# Mutations in a nanobody designed against an archaeal tautomerase

The target is a tautomerase from *Candidatus* Prometheoarchaeum syntrophicum, possibly a single domain of the enzyme.

Target: MTIIETGIIFKEKSLCKVYFKSSKEILGEDERSFLTKTIGVLAKSDFGDKIHKFSMGANKILIKLKDLIVIDEDTKEKSHSPLIIYCIAGKKTDQNQVNKCMDETITQFLAQFSIIDFASKEPNKFSAFNEQLKKNFHEIASRPEDRFKSILF

Starting nanobody, numbered sequentially along the chain: QVQLQESGGGLEQPGGSLRLSCATSGVISSLLAVGWYRQAPGKQRELVATFILFEGPHYADFVEGRFTISRDNAKNTVYLQMNGLRPEDTAVYYCHALRLDRRTGDINQYWGQGTQVTVSS

A model of the two together, with the target as the first chain:
Amino acid sequence: MTIIETGIIFKEKSLCKVYFKSSKEILGEDERSFLTKTIGVLAKSDFGDKIHKFSMGANKILIKLKDLIVIDEDTKEKSHSPLIIYCIAGKKTDQNQVNKCMDETITQFLAQFSIIDFASKEPNKFSAFNEQLKKNFHEIASRPEDRFKSILF
Amino acid sequence: QVQLQESGGGLEQPGGSLRLSCATSGVISSLLAVGWYRQAPGKQRELVATFILFEGPHYADFVEGRFTISRDNAKNTVYLQMNGLRPEDTAVYYCHALRLDRRTGDINQYWGQGTQVTVSS
């Protein structure tokens, strides 16, 4: 299974991301903005929490959404905005395995950061999560030979 | 299934203008997104402009205000008005659409066959 990129997006900004291949980014900033706006439209519809995948070029993008209530630090207004976790993967992807990694990752992310952090205008505070993001996907991104499958039968 | 047919490409001088059209076989106002990608020889296909449902126009940074995307819902057609053309705009321009499958939540992607735009000195 080939994992290319995984990351977390909020309000059209990349909060953190990890690249597993030496190739250039598959999604440029314009395409990432397009993707997040499109998903934002879906998050406001009846199908927000049902979005699991779509193809873009030669790759698949797996997506999960979590609705967040955040408070603007300046105005004190409450708003609903989706937190987006995504994984860009090759055509032969074990979607169940990727979905489990995304669920675990978003749970850990929300345990580390609060609603106040999401209202902050300091985007760099989330980049510290890059190492955890890398650790969570590392095993499935560079799977070795099946030396343990013969043990687990 | 969405079918996309481009037209309006051609040869133009630097600084000139072209208007691309893309006719869609479905109801354009129900598409999640509809717009344009381009691919120059030896390069990867890249986003140019797209019209996102309820959000409106979205442009790549290289457009720099030179191109304008619009649509005519009655004719199920999306347009790309290209002004201030440069030699680096030479590419095949593809119509591109996203449609939400309301039953599964999957997003399906559709491409046209492309129309050549050539900007020569």

Every structure and effect described here comes from prediction, and none has been measured.

## L32R, I52V, E55D and I107N

Binding is examined for the L32R/I52V/E55D/I107N mutant, and the predicted result is a loss relative to the parent, here the starting nanobody. In the parent, L32 of CDR1 rests against target T38 and L42, I52 of CDR2 against target F34 and K37, and I107 of CDR3 against target F54. E55 makes only glancing contact.

The mutant cannot be placed reliably on the target. Making two nonpolar side chains charged or polar while shortening a third probably erodes the hydrophobic interface, although their effects cannot be separated.

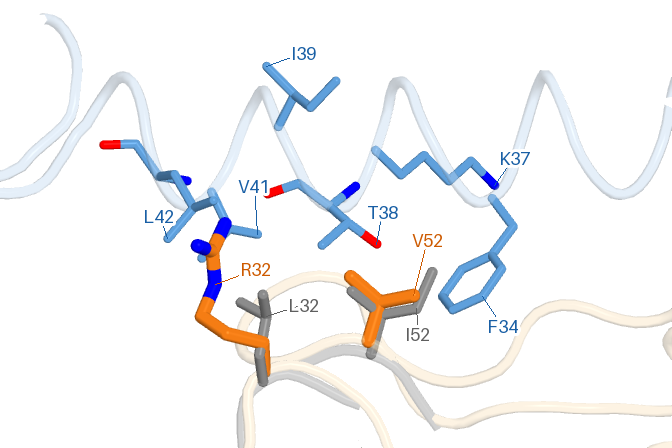
I52V and L32R, overlaid on the parent's pose near target F34, K37, T38 and L42, with old side chains in gray, new ones in orange and target residues in blue. In every panel, a dashed line is a polar contact in that particular model; the discussion ignores those that don't recur across predictions.

## I52F and L98F

No effect on affinity is expected from I52F with L98F, and the parent is retained. Both rings keep the partners of the residues they replace: target F34 and K37 for position 52, and F34 for position 98 in CDR3. Nanobody E55 gains a salt bridge to target K37, but L47 and T50 lose target F34, and H58 loses target S33. These gains and losses may cancel.

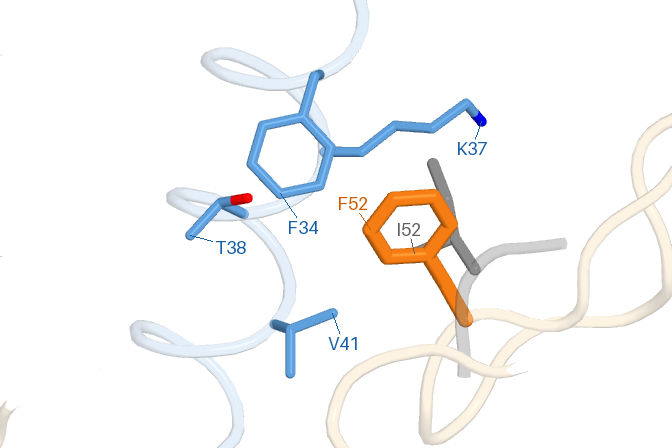
I52F beside target F34, K37, T38 and V41.

## L32I, F54Y, P57T and L98G

If L32I, F54Y, P57T and L98G are introduced, the predicted verdict for binding is impairment. In the parent's CDR2, F54 only grazes target V41 and P57 has no lasting partner, whereas L32 and L98 both lie against the target helix. No dependable complex emerges for the mutant. Glycine removes the side chain that meets target F34 from position 98, a plausible but unisolated cause.

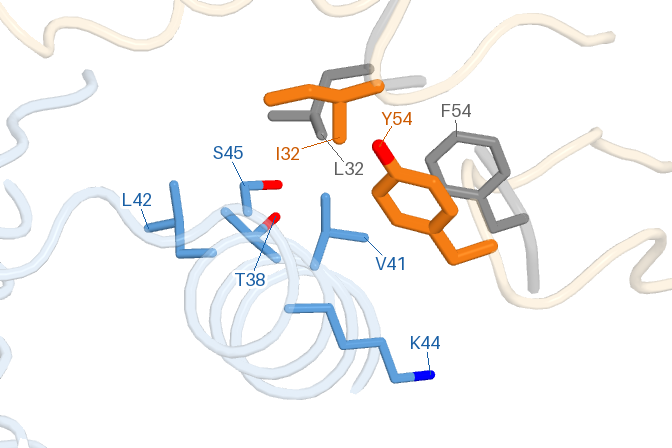
L32I and F54Y near target T38, V41, L42 and K44.

## Q109H

For Q109H alone, the computed result is a loss of binding relative to the parent. This CDR3 glutamine only brushes target S55 and M56, yet with histidine in its place the binding mode becomes uncertain. Such marginal contacts do not explain the loss.

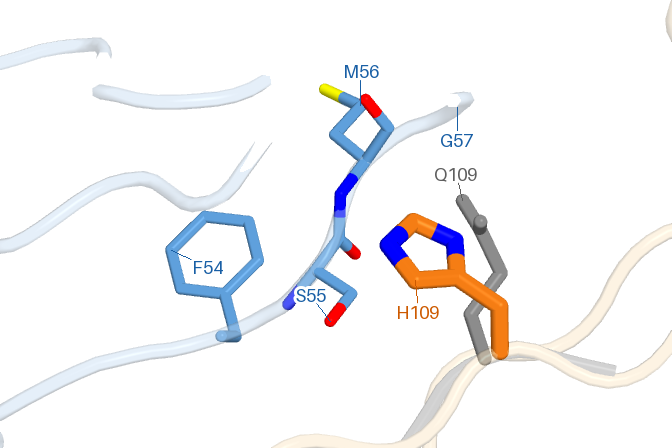
Q109H, overlaid on the parent's pose near target S55 and M56.

## L32I, L53K, F54Y and H58M

The predicted effect of L32I, L53K, F54Y and H58M on affinity is strongly beneficial, and this mutant becomes the parent. Position 32 moves from target T38 and L42 to V41. K53 and Y54 settle against that same valine, which their predecessors only skimmed, and Y54 also reaches target K44.

At position 58 in CDR2, methionine gives up histidine's hydrogen bond to the backbone of target D30, but lies along D30, S33, F34 and K37. Nanobody H96 gains contact with target F34, while A60 and D61 no longer rest against D30.

Broader nonpolar contact along the helix probably accounts for the gain. No single mutation can be credited, and L32I and F54Y also occur in an earlier mutant that fares worse.

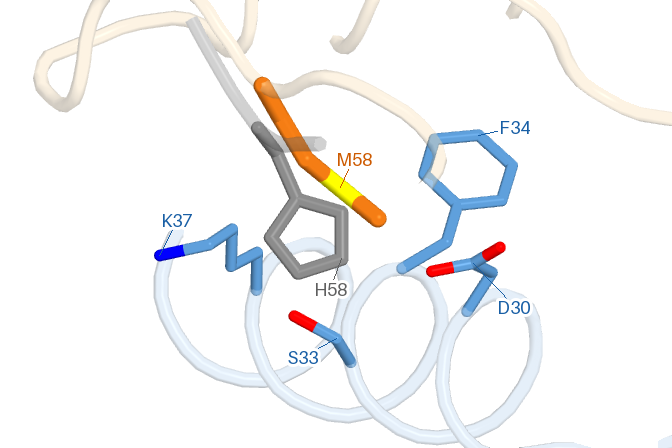
H58M beside target D30, S33, F34 and K37.

## I32S and Y54W

With I32S and Y54W, the modelled verdict is severe impairment of binding. Both parental side chains cover target V41, and Y54 also meets target K44. The mutant has no well-defined placement. Serine offers the valine little nonpolar surface, and tryptophan may be too bulky for the tyrosine's site; either could be responsible.

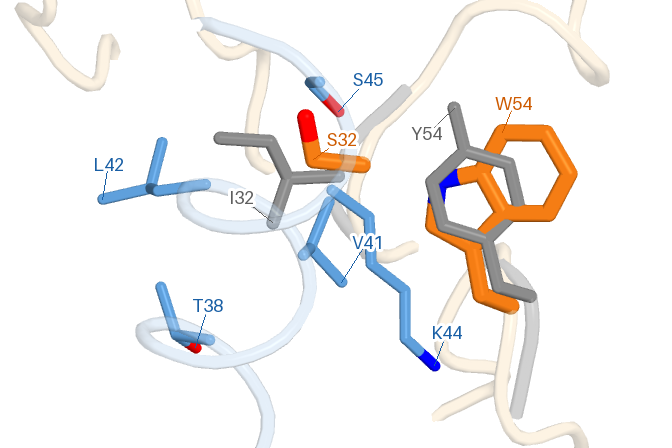
Y54W and I32S, overlaid on the parent's pose near target V41 and K44.

## M58Q

For M58Q, binding is predicted to fall far below that of the parent. The methionine spans target D30, S33, F34 and K37, whereas the glutamine mutant yields no trustworthy complex. Because the two side chains are similar in length and nothing else changes, the site appears to prefer a nonpolar thioether to a polar amide.

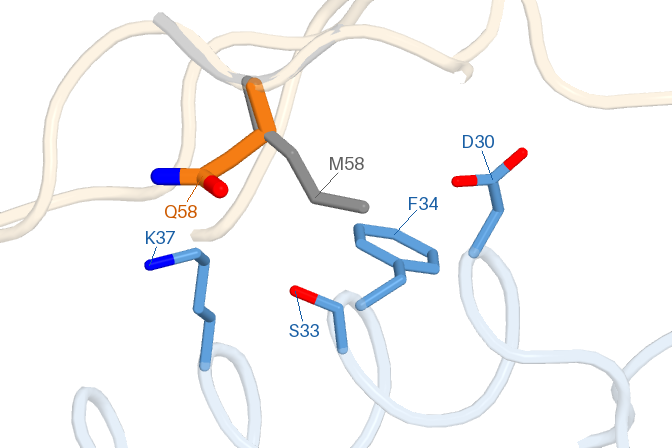
M58Q, overlaid on the parent's pose near target D30, S33, F34 and K37.

## I52F

The expected effect of I52F alone on affinity is beneficial, and the mutation is carried forward. The ring keeps isoleucine's contacts with target F34 and K37 and extends to T38 and V41, although nanobody A33 and H96 lose their hold on F34. Its larger surface seems to bridge successive turns of the helix. The earlier neutral result with I52F involves both L98F and a different parent, so the benefit may depend on neighboring residues.

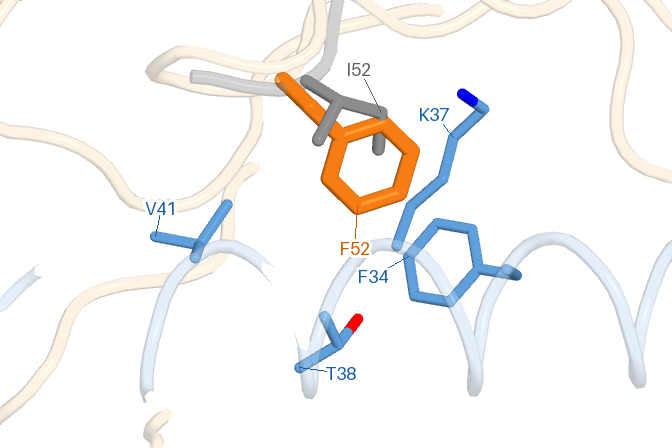
I52F alongside target F34, K37, T38 and V41.

## F52V, K53I, E55D and Y59K

If F52V, K53I, E55D and Y59K are introduced into CDR2, binding is predicted to be greatly impaired. In the parent, F52 lies across the helix, K53 meets target V41, and Y59 grazes target D30. E55 forms a salt bridge with target K44, despite the like charge of target E12 nearby.

The mutant's position on the target is unresolved. Valine probably cannot cover the ring's footprint, and the shorter aspartate may fall short of K44.

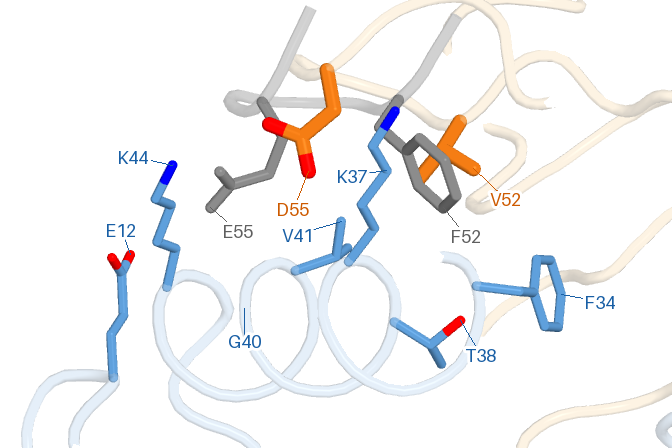
F52V and E55D near target E12, F34, K37, V41 and K44.

## I32L, K53R, M58L and L98V

The I32L/K53R/M58L/L98V mutant shows a large predicted loss of binding relative to the parent. L32 and R53 still meet target V41, but L58 keeps only target S33 and K37, releasing D30 and F34. V98 scarcely reaches F34, nanobody T50 loses it, and F52 loses target T38. Although each mutation is conservative, together they thin the contacts around target F34, which is the likeliest explanation.

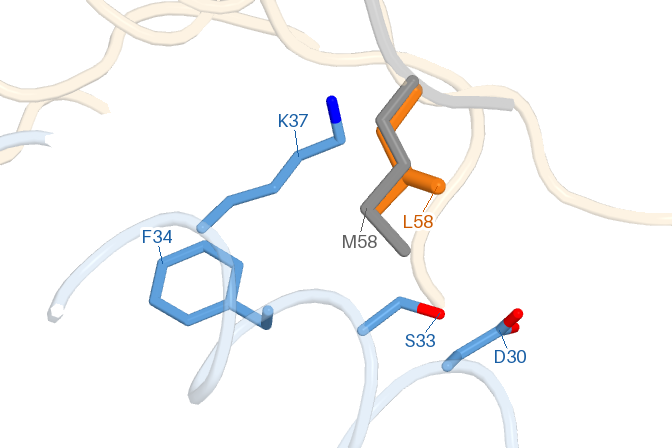
M58L beside target D30, S33, F34 and K37.

## P57A and Q109H

The computed effect of P57A with Q109H on affinity is beneficial, and both pass into the new parent. A57 lightly touches target K37, where proline has no stable contact. H109 preserves the hydrogen bond that glutamine makes in this parent to the backbone of target S55.

The backbone of nanobody E55 also gains a hydrogen bond to target K37, perhaps because removing proline lets CDR2 relax. Since Q109H alone is detrimental in the starting nanobody, and P57A is not isolated, the credit cannot be assigned.

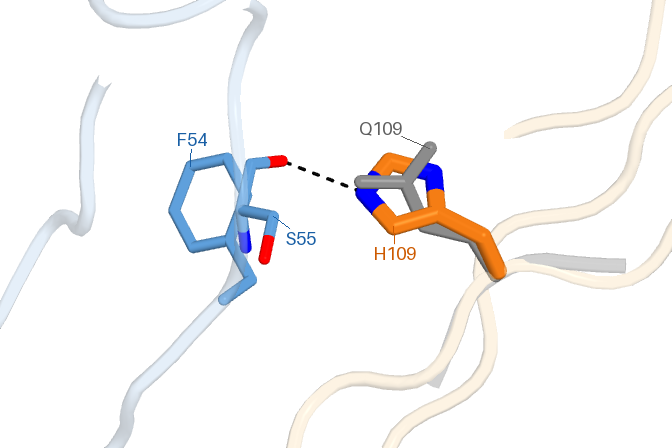
Q109H beside target F54 and S55.

## Y54D and R102L

With Y54D and R102L, the expected verdict for binding is marked impairment. In the parent, Y54 lies against target K44, and R102 of CDR3 skims target S45 and D46. Neither replacement finds a steady partner, and the nanobody shifts on the target. T50 and M58 lose target F34, and nanobody D106 loses its salt bridge to target K53.

Aspartate does not pair with K44, which suggests that tyrosine's contact with the lysine's hydrocarbon stem is more useful here than an opposite charge. R102L may also contribute.

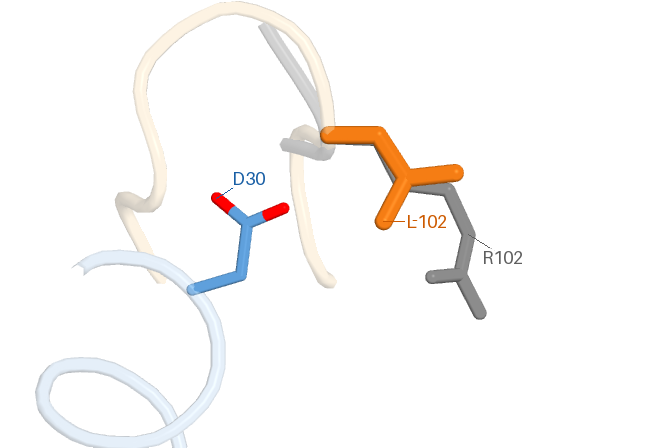
R102L, with the parent overlaid on the mutant's pose and target D30 drawn.

## Y54W, A57N, H96P and L98I

For Y54W, A57N, H96P and L98I together, the predicted result is a large loss of binding. The parent's Y54 and L98 rest on target K44 and F34, respectively, while A57 and H96 make only light contacts. No convincing complex is obtained for the mutant. Proline could distort the base of CDR3, and tryptophan at 54 again accompanies a loss, but neither is tested alone.

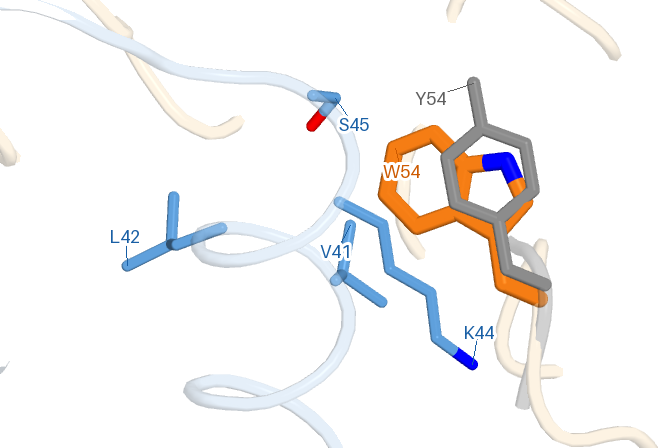
Y54W, overlaid on the parent's pose near target V41 and K44.

## F52I and M58D

The modelled effect of F52I with M58D on affinity is strongly detrimental. I52 retains only target K37, giving up F34, T38 and V41. D58 exchanges methionine's broad contact for a salt bridge to K37. Nanobody T50 also loses target F34, and E55 loses its hold on K37, including the backbone hydrogen bond. An exposed ion pair apparently cannot repay so much lost nonpolar contact.

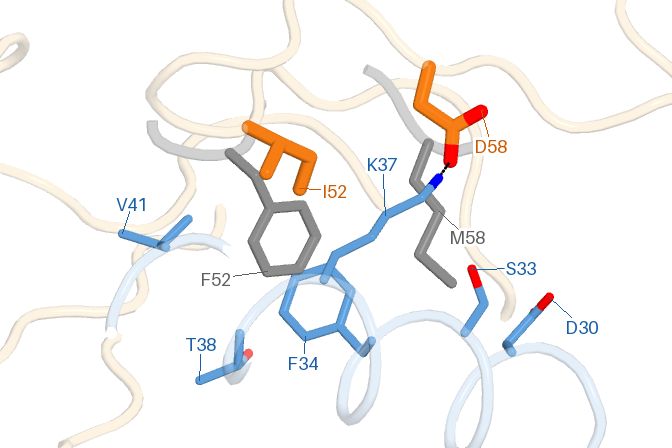
F52I and M58D beside target D30, F34, K37, T38 and V41.

## F52L, K53R, A57E and G105K

If F52L, K53R, A57E and G105K are introduced, the predicted verdict is a severe impairment of binding. The first three mutations alter CDR2 where it faces target F34 to V41. The fourth replaces a CDR3 glycine whose backbone hydrogen-bonds to target H52. The mutant cannot be positioned with any certainty. Loss of the ring at 52, or of glycine's backbone freedom at 105, could explain this.

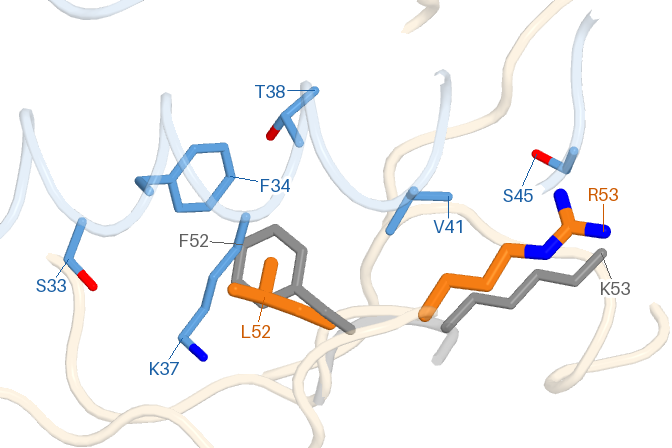
F52L and K53R, overlaid on the parent's pose near target F34, K37, T38 and V41.

## The resulting design

The best design is the P57A/Q109H mutant, which also carries L32I, I52F, L53K, F54Y and H58M. It is predicted to bind far better than the starting nanobody, and its interface is modelled with confidence.

Final sequence: QVQLQESGGGLEQPGGSLRLSCATSGVISSLIAVGWYRQAPGKQRELVATFFKYEGAMYADFVEGRFTISRDNAKNTVYLQMNGLRPEDTAVYYCHALRLDRRTGDINHYWGQGTQVTVSS

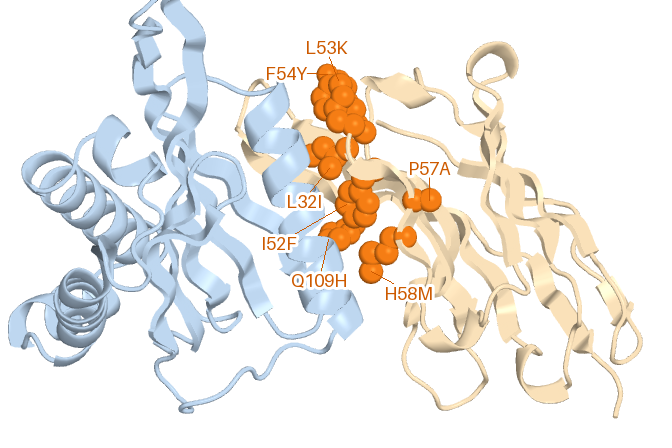
The final complex, with the target in pale blue, the nanobody in pale orange and the side chains that differ from the start as orange spheres.

## What the target asks of a binder

The predictions favor broad nonpolar coverage of the target helix around F34, K37 and V41. The clearest evidence, from single mutations, supports phenylalanine over isoleucine at nanobody position 52 and methionine over glutamine at 58. In the final model, T50 and L98 complete the contact with target F34, while I32 and K53 cover target V41. Nanobody Y54 lies against target K44, and E55 pairs with its charge. Alanine at 57 is favored together with histidine at 109.

CDR3 holds a second site along the target strand from H52 to S55. There, the models use nonpolar side chains at 100 and 107, a salt bridge from D106 to target K53, and hydrogen bonds from G105, I107 and H109.

The predictions disfavor smaller side chains at 52 and 98, and polar or branched replacements for M58. They also weigh against polar residues at 32 and tryptophan or aspartate at 54. Most of these cautions rest on combined mutations, but they point the same way: nonpolar contact with the helix, especially at target F34, is best preserved even when a new salt bridge is on offer.